# Mutational analysis of a minibinder against a CopG ribbon-helix-helix protein

An arginine at the start of a helix, offering both a positive charge and a long aliphatic stem, was the most distinctive residue of the site studied here. The site also included an exposed β-strand and the loop preceding it. The target was a bacterial ribbon-helix-helix CopG domain-containing protein, and the starting design was a 91-residue minibinder.

Target sequence: MATNKPRYTVSVDDEMFKAIENFRFENRFQTRSEATVELIRLGLEQLKKEQEEQKKAQKNKPSCEENE

Starting design: SKRYILVIFGGYPNFIPLIVLDSEGILGVDISYYDKNGRPWIFYDRIDIKDDKAFERLKRRLRRWARRVSKEVEEKVEDVIETLEEVKAAN

Co-folded model of the target and the binder:
């Protein structure tokens, strides 16, 4: 039986690593894992917000249409 | 050039592990788990990746911690341990 557990390996530079550590400290997360997941969540929320604002505010086509 | 490897696991919203290998060769494991009552369970350890005895102790401590938490976490921790072994073998 095969396990279908997804994992992602990400390489980050020193600046991003330190930013994650600072975020953990400033927001009082007990682990780097919680801080990292929260940053990912916030980024996805910000992306969704920006996409919603684009739909409401303008008629510009993205220059990079989904060319696949 | 400095490299920090992060391994992020999917599949379980209340079981949140992170594996970090830093540029100095320190292998770290951070886990937050929230049980059905909202109680947090924390595991945290760091070792020199080249120290084989420390690596075996890390796996032993992780399994012991998981046994105290629950059977569910014991199963999930084995996936973390498998990944730790892959990271160590590659470095």
């Amino acid at each position: 039986m095969a396990t279908n557990k997804p994992r992602y390996t990400v390489s980050v530079d020193d600046e991003m690593f330190k930013a994650i550590e600072n975020f953990r400290f400033e927001n009082r997360f007990q682990t780097r894992s919680e801080a990292t997941v929260e940053l990912i969540r916030l980024g996805l929320e910000q992306l969704k917000k920006e996409q919603e604002e684009q739909k409401k505010a303008q008629k510009n086509k993205p220059s990079c249409e989904e060319n696949e | 050039s400095k490299r920090y490897i992060l391994v992020i696991f999917g599949g379980y919203p209340n079981f949140i592990p992170l594996i970090v290998l830093d540029s100095e060769g320190i292998l770290g494991v951070d886990i937050s788990y929230y049980d059905k009552n909202g109680r947090p369970w924390i595991f945290y350890d760091r070792i020199d990746i080249k120290d084989d005895k420390a690596f075996e102790r890390l796996k032993r401590r992780l399994r012991r911690w998981a046994r105290r938490v629950s059977k569910e976490v014991e199963e999930k921790v084995e996936d973390v341990i498998e990944t730790l072994e892959e990271v160590k073998a590659a470095n």

All structures and effects on binding were computed, and they represent plausible estimates rather than measurements.

Initially, the binder's first strand paired with the target strand, with binder Y4, L6 and I8 making backbone hydrogen bonds to target V12, V10 and Y8, respectively. Its second and third strands covered the target helix around R32, and its second helix met target R7. Each round introduced mutations into the running best.

## Round 1: R to A at position 3, G to P at position 28, R to Y at position 46

Our calculations indicated that these mutations strongly disfavored complex formation, and the starting design was retained. Binder R3 had only grazed target S11 and V12, while binder G28 and R46 lay near target R32. Removing the like charge at position 46 was chemically reasonable, but the variant could not be placed reliably. Proline may have disrupted the third strand, although its effect was not isolated.

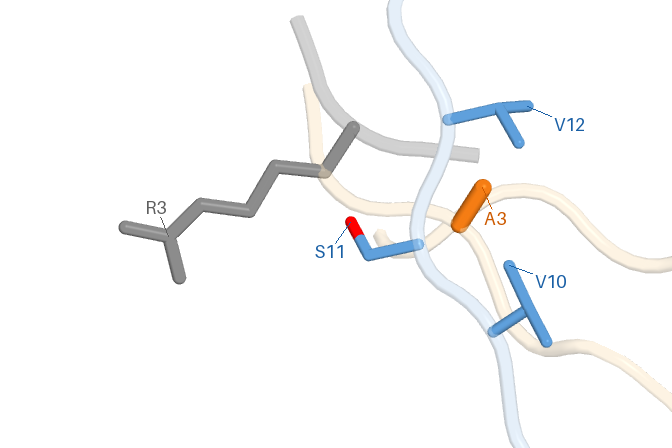
R to A at position 3 near target V10, S11 and V12, with the variant laid onto the earlier pose (old side chain gray, new orange, target residues blue). Here and below, any dashes link polar atoms that lie close in one sampled model; only those that persist from model to model count as bonds in the text.

## Round 2: Y to D at position 12, S to N at position 32

After these mutations, the binder was predicted to bind more loosely, and the pair was dropped. Binder Y12 had made no stable contact, whereas binder S32 had hydrogen-bonded to target T31 and E34. The longer asparagine perhaps fitted poorly there, but no dependable arrangement of the complex emerged to confirm this.

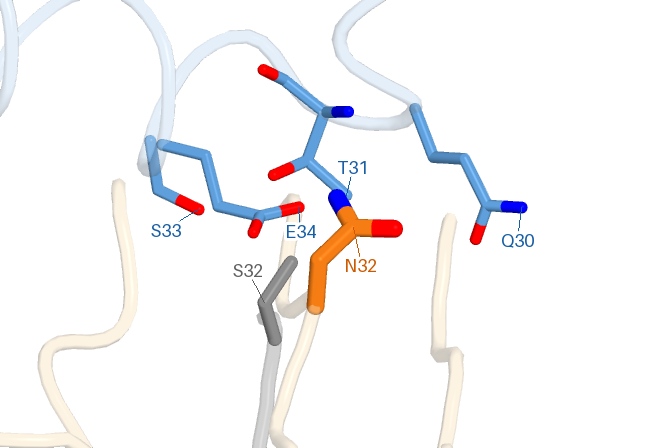
S to N at position 32 near target T31, S33 and E34, with the variant laid onto the earlier pose.

## Round 3: G to P at position 10, I to D at position 16, D to S at position 79

Our model suggested that this combination enhanced recognition of the target, and it became the running best. Binder I16 had rested against target S33 and V37. The aspartate formed a salt bridge with target R32 and hydrogen bonds to the backbone of R32 and S33. A carboxylate plausibly suited this spot because the first turn of a helix exposes unpaired amide groups.

Binder P10 exchanged the glycine's backbone hydrogen bond to target P6 for packing against target Y8, and binder S79 engaged target R7. The whole binder also shifted, moving its L6 from target V12 and F17 to R32, so no single mutation could be credited.

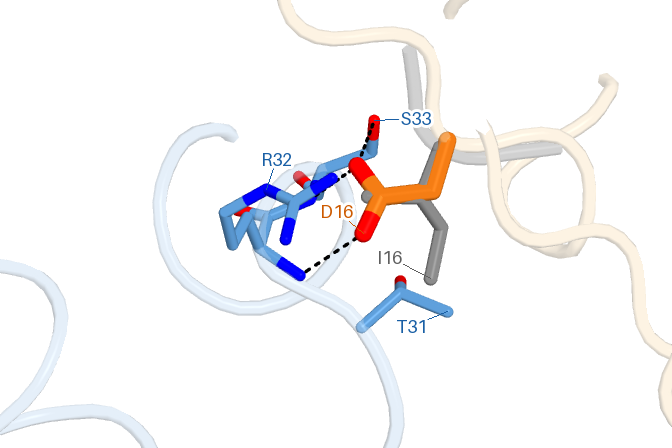
I to D at position 16 beside target T31, R32 and S33, with the old binder laid onto the new pose.

## Round 4: V to F at position 80

This variant's affinity was estimated to be higher than that of the running best, and the mutation was kept. Neither residue contacted the target consistently, but neighboring binder S79 gained a hydrogen bond to target R7. The larger side chain may have acted indirectly by adjusting the binder's second helix.

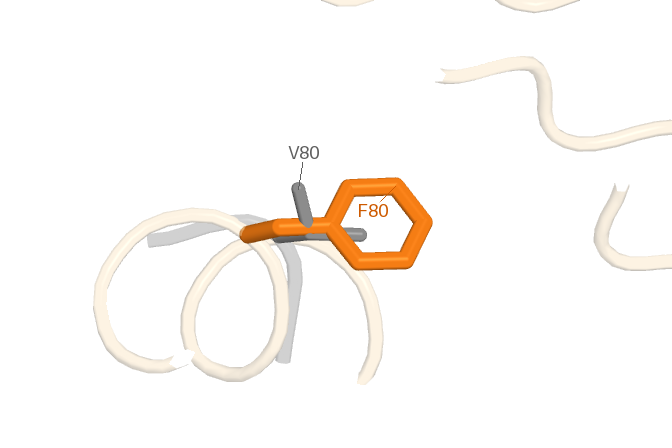
V to F at position 80, with no target residue close enough to be drawn.

## Round 5: Y to D at position 12, P to L at position 13

These mutations made predicted binding stronger, and both were carried forward. Binder L13 preserved the proline's backbone hydrogen bond to target T31 and extended its packing from target E34 to S33 and V37. Binder D12 had no lasting contact, so better coverage of the helix by leucine was the likelier, though unproven, explanation. Elsewhere, binder F9 gained packing against target K5, and binder S79 bonded to that lysine's backbone.

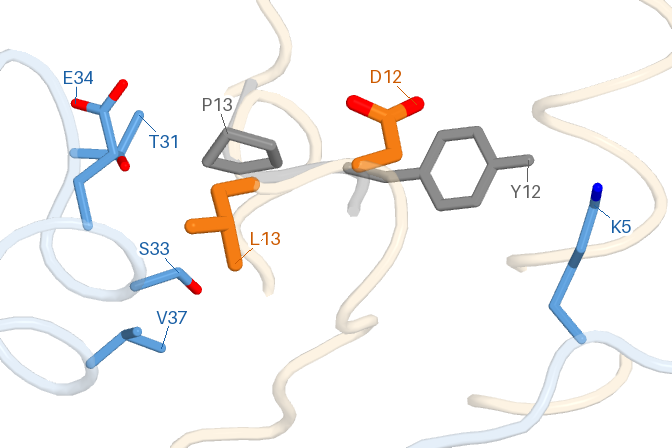
P to L at position 13 and Y to D at position 12, with target K5, T31, S33, E34 and V37.

## Round 6: Y to I at position 4

Our calculations indicated that this mutation disfavored complex formation, so tyrosine stayed. Isoleucine maintained the backbone pairing with target V12 and the packing against target D14 and F17, and even added packing against V12. The tyrosine's flat ring may have fitted this surface better than a branched side chain did.

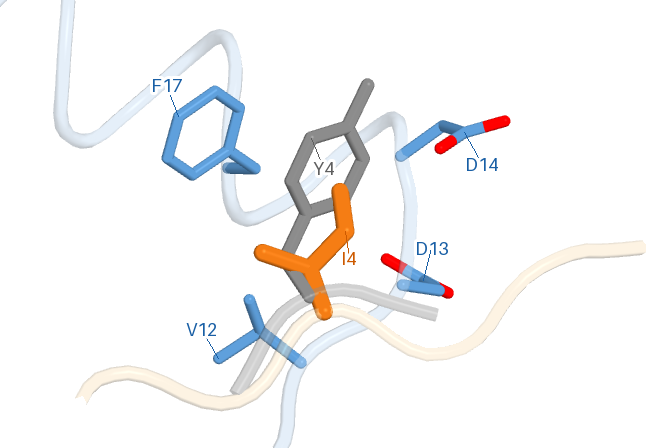
Y to I at position 4 beside target V12, D14 and F17.

## Round 7: F to D at position 9

After this mutation, the binder was expected to bind much more loosely, and it was discarded. Binder F9 had lain against target K5 and R7, whereas aspartate scarcely reached them despite its complementary charge. The bond from binder S79 to the target K5 backbone also disappeared. At this position, covering the aliphatic stems of the basic residues apparently mattered more than matching their charge.

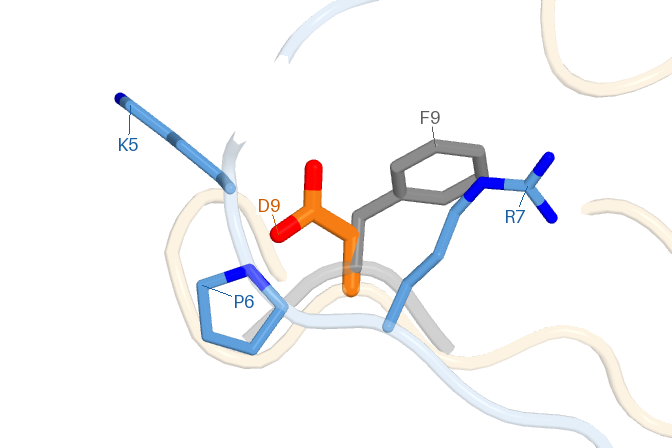
F to D at position 9 beside target K5, P6 and R7.

## Round 8: E to T at position 72

Our model suggested that this mutation hindered recognition, and glutamate was retained. Neither residue had a persistent target contact, so direct interactions did not explain the result. Binder F9 did lose its packing against target K5, and binder S79 its bond to the K5 backbone.

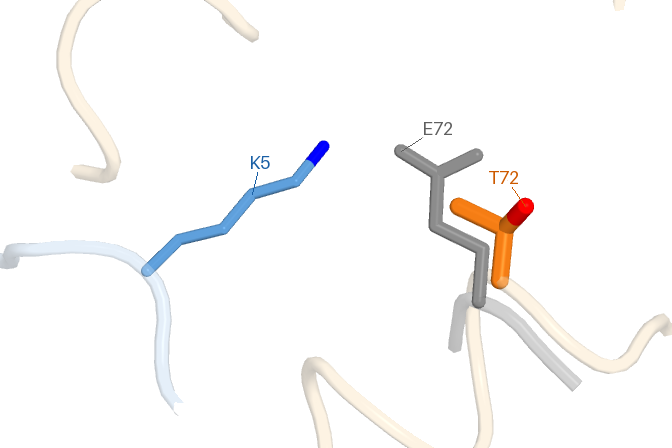
E to T at position 72, shown with target K5.

## Round 9: Y to M at position 4, F to Y at position 15

This variant's affinity was estimated to be far lower than that of the running best, which stood. Methionine reproduced the contacts of the earlier isoleucine, and binder position 15 only brushed target S33 with either ring. The same contacts with target K5 were lost as in round 8. Removing binder Y4 may again have been costly, but the mutations were not separated.

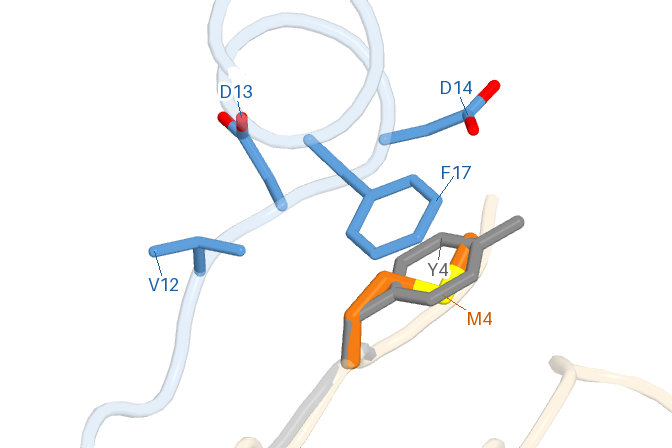
Y to M at position 4 beside target V12, D14 and F17.

## Round 10: Y to V at position 4, D to R at position 16, L to V at position 18

These mutations made predicted binding much weaker and were rejected. No reliable complex was obtained. Arginine replaced the binder carboxylate that had paired with target R32, plausibly turning attraction into repulsion, while both valines shortened side chains that had rested on target F17.

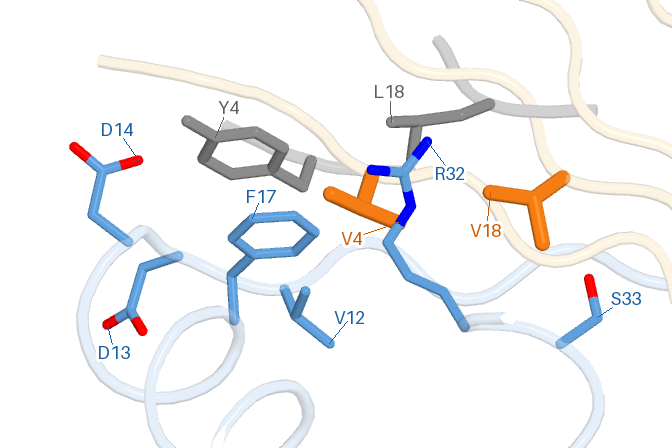
Y to V at position 4 and L to V at position 18, with target V12, D14, F17 and R32.

## Round 11: K to R at position 2

Our calculations indicated that this mutation strongly disfavored complex formation, and lysine remained. Both residues merely skirted target V12, D13 and D14, leaving the size of the effect unexplained locally. Further away, binder I5 lost its packing against target T9, and hydrogen bonds from binder D30 to target R32 and from binder S79 to target K5 lapsed.

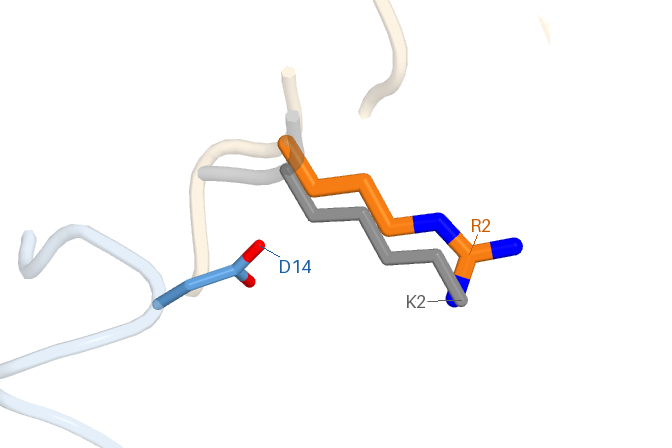
K to R at position 2 near target D14.

## Round 12: G to D at position 11, A to G at position 66, E to M at position 82

After these mutations, the binder was predicted to bind more tightly, and it became the running best. Binder E82 had hydrogen-bonded to target N4 and formed a salt bridge with target R7, whereas methionine simply leaned against N4. Binder D11 lay marginally against target P6, and binder G66 made no stable contact. Binder L6 and I8 gained packing against target V10 and Y8, respectively, so a closer fit between the strands may have outweighed the lost polar interactions.

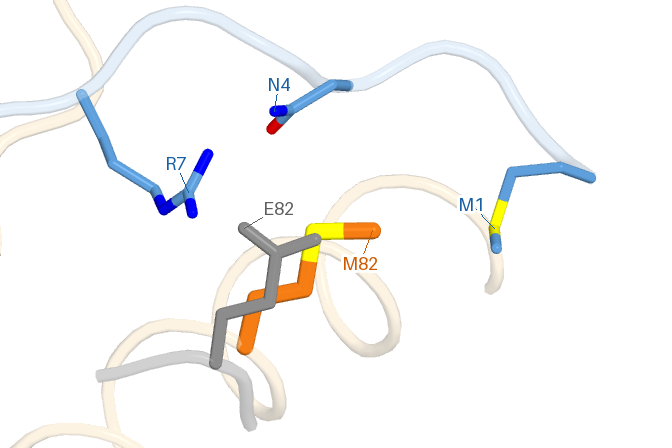
E to M at position 82 with target M1, N4 and R7.

## Round 13: F to V at position 9, D to E at position 11, T to N at position 83

Our model suggested that this set greatly hindered recognition, and it was set aside. Binder V9 reached target R7 but no longer covered K5, consistent with a need for a large side chain there. Binder N83 lost the threonine's hydrogen bond to target R7, and binder E11 hardly met target K5. The salt bridge from binder E75 to that lysine also broke.

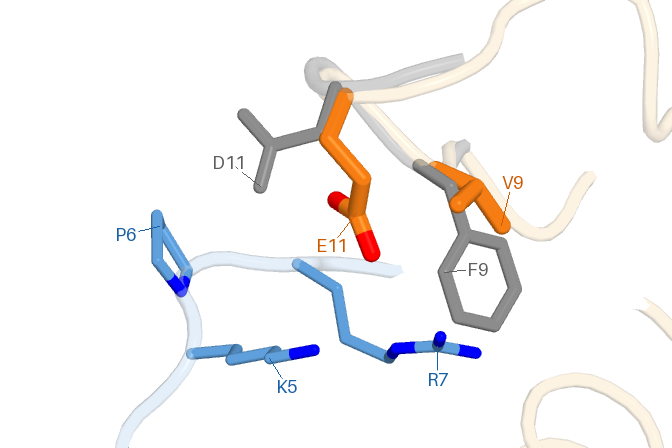
F to V at position 9 and D to E at position 11 beside target K5, P6 and R7.

## Round 14: Y to F at position 4, L to E at position 6, S to D at position 79

This variant's affinity was estimated to be far below that of the running best, so it was not adopted. Binder F4 kept the tyrosine's contacts. Binder E6 stayed paired with the target strand but gave up packing against target V10 and R32 to contact T36, and binder D79 lost the serine's hold on target K5. Placing a charge in a formerly nonpolar contact at position 6 was one possible cause.

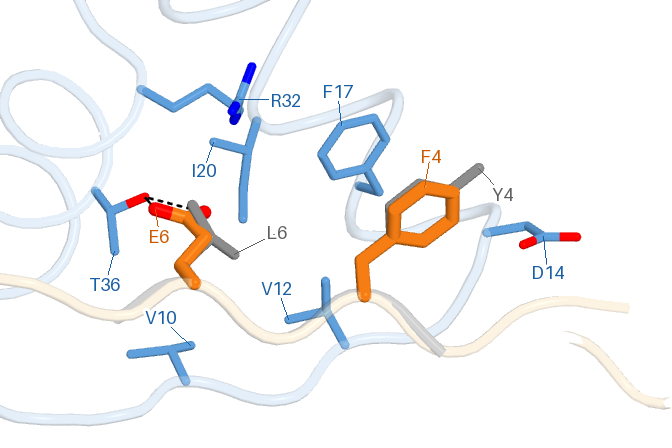
L to E at position 6 and Y to F at position 4, with target V10, V12, F17, R32 and T36.

## Round 15: L to I at position 13

This mutation made predicted binding weaker, and leucine was kept. Isoleucine retained the backbone hydrogen bond to target T31 but, like the original proline, packed only against target E34. This isolated change supported the inference that leucine's reach to target S33 and V37 was useful.

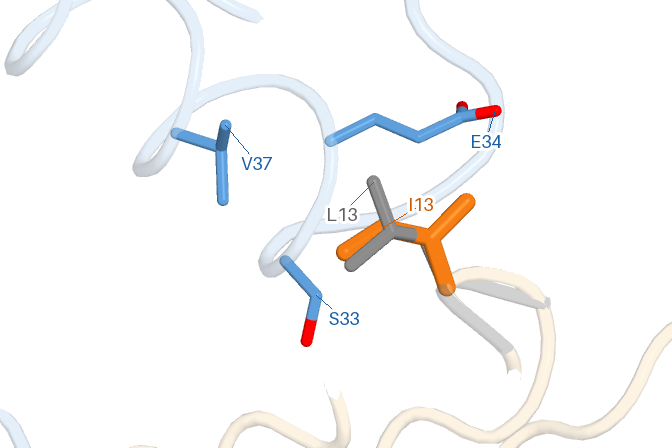
L to I at position 13 beside target S33, E34 and V37.

## Round 16: L to V at position 18, R to K at position 68, S to D at position 79

Our calculations indicated that these mutations disfavored complex formation, leaving the running best unchanged. Binder V18 still met target R32 but lost F17, and position 68 remained outside the interface. Binder D79 traded its contacts with target K5 for hydrogen bonds to target T3 and a salt bridge with R7. Binder D11 and D30 also gained salt bridges, yet these apparently did not offset the lost packing, including that of binder F9 against target K5.

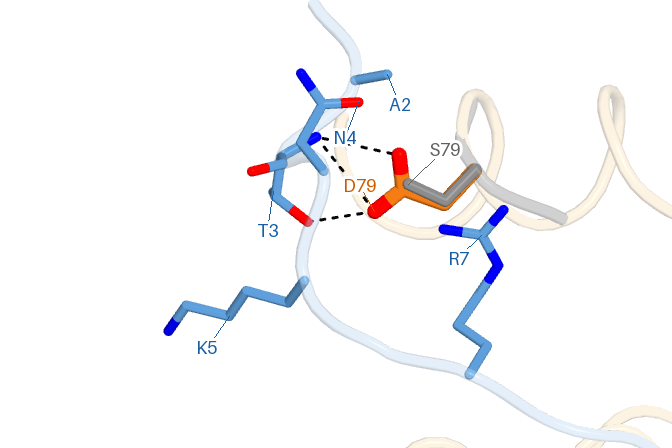
S to D at position 79 with target A2, T3, K5 and R7.

## Round 17: P to A at position 10, L to S at position 18

After these mutations, the binder was expected to bind far more loosely, and neither was kept. Binder A10 lost the proline's packing against target Y8. Binder S18 only just reached target R32, whereas leucine had spanned both R32 and F17. Each mutation removed nonpolar surface, so either could have contributed.

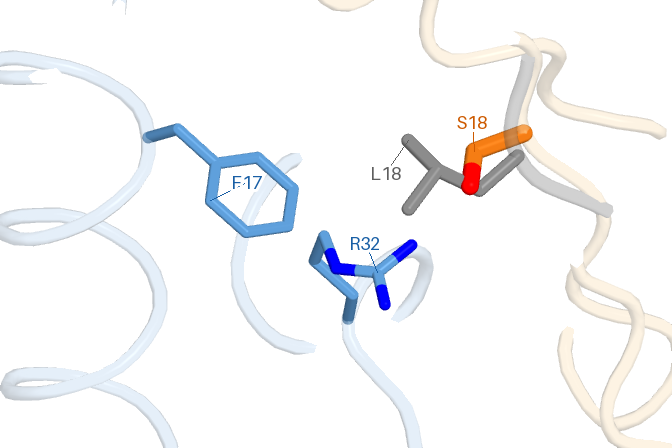
L to S at position 18 with target F17 and R32.

## Round 18: T to V at position 83

Our model suggested that this mutation hindered recognition, so threonine stayed. Valine, similar in shape but lacking the hydroxyl, replaced a hydrogen bond to target R7 with packing against R7 and T9. Binder S79 also lost its contacts with that arginine, although binder E86 gained a salt bridge to it. The hydroxyl may have helped to orient target R7.

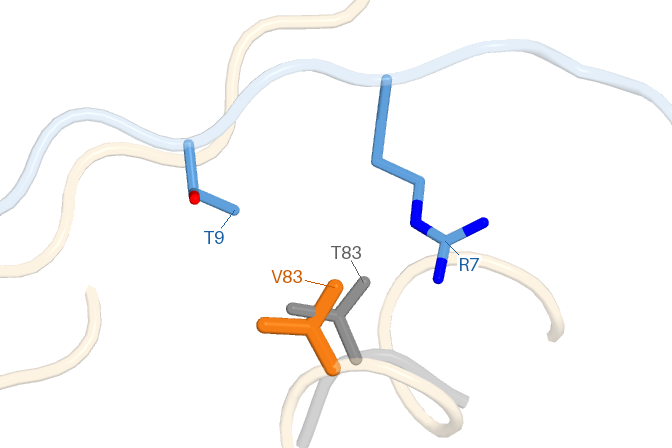
T to V at position 83 beside target R7 and T9.

## Round 19: I to N at position 5, F to I at position 9, Y to Q at position 34

These mutations made predicted binding much weaker and were discarded. Binder I5 had packed against target T9, binder F9 against target K5 and R7, and binder Y34 against target Q30 and T31. The variant's placement was too uncertain to interpret, but disturbing the strand, loop and helix contacts together plausibly accounted for the loss.

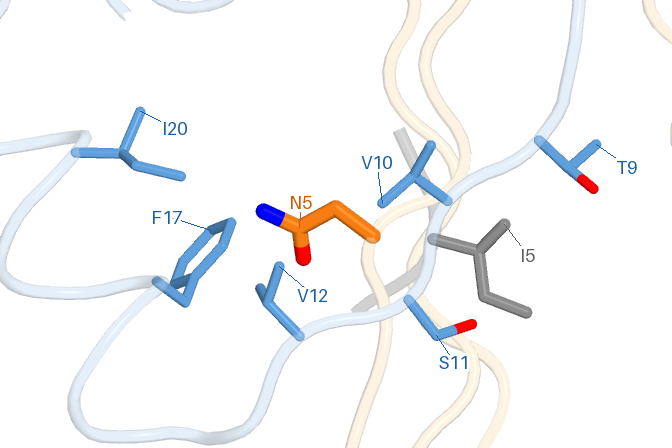
I to N at position 5 with target T9, V10, S11 and V12.

## The resulting design and the preferences of the target

The best design overall was that of round 12, which had a confidently modelled interface and was predicted to bind far better than the start. It carried P10, D11, D12, L13, D16, G66, S79, F80 and M82.

Final design: SKRYILVIFPDDLNFDPLIVLDSEGILGVDISYYDKNGRPWIFYDRIDIKDDKAFERLKRRLRRWGRRVSKEVEEKVESFIMTLEEVKAAN

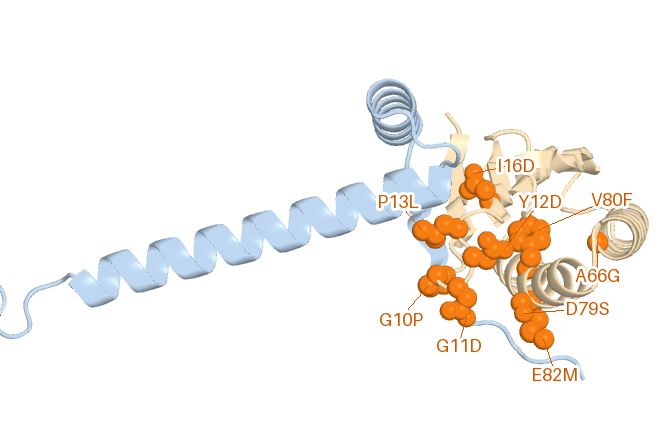
The final complex, with the target pale blue, the binder pale orange and side chains that differ from the start as orange spheres.

Along the target strand, the predictions favored backbone pairing through binder positions 4, 6 and 8, with tyrosine at 4 and nonpolar side chains at 6 and 8. Against the target helix, they favored an aspartate at binder position 16 to meet target R32 and the adjoining backbone, with leucines at 13 and 18 reaching target V37 and F17, respectively. Around target K5, R7 and Y8, they favored binder F9 and P10 for packing and the small hydroxyl residues S79 and T83 for hydrogen bonding. Of these preferences, those at positions 4, 9, 13 and 83 rested on single mutations, and the others on combined mutations or contacts alone.

The predictions argued against shrinking the packing residues, placing a charge at binder position 6 or 9, or reversing the charge at 16. They also preferred binder K2, E72 and F80 to the alternatives examined, despite little direct contact. Overall, they favored a binder that kept its close packing and its hold on the target K5 backbone over one that exchanged these for additional salt bridges.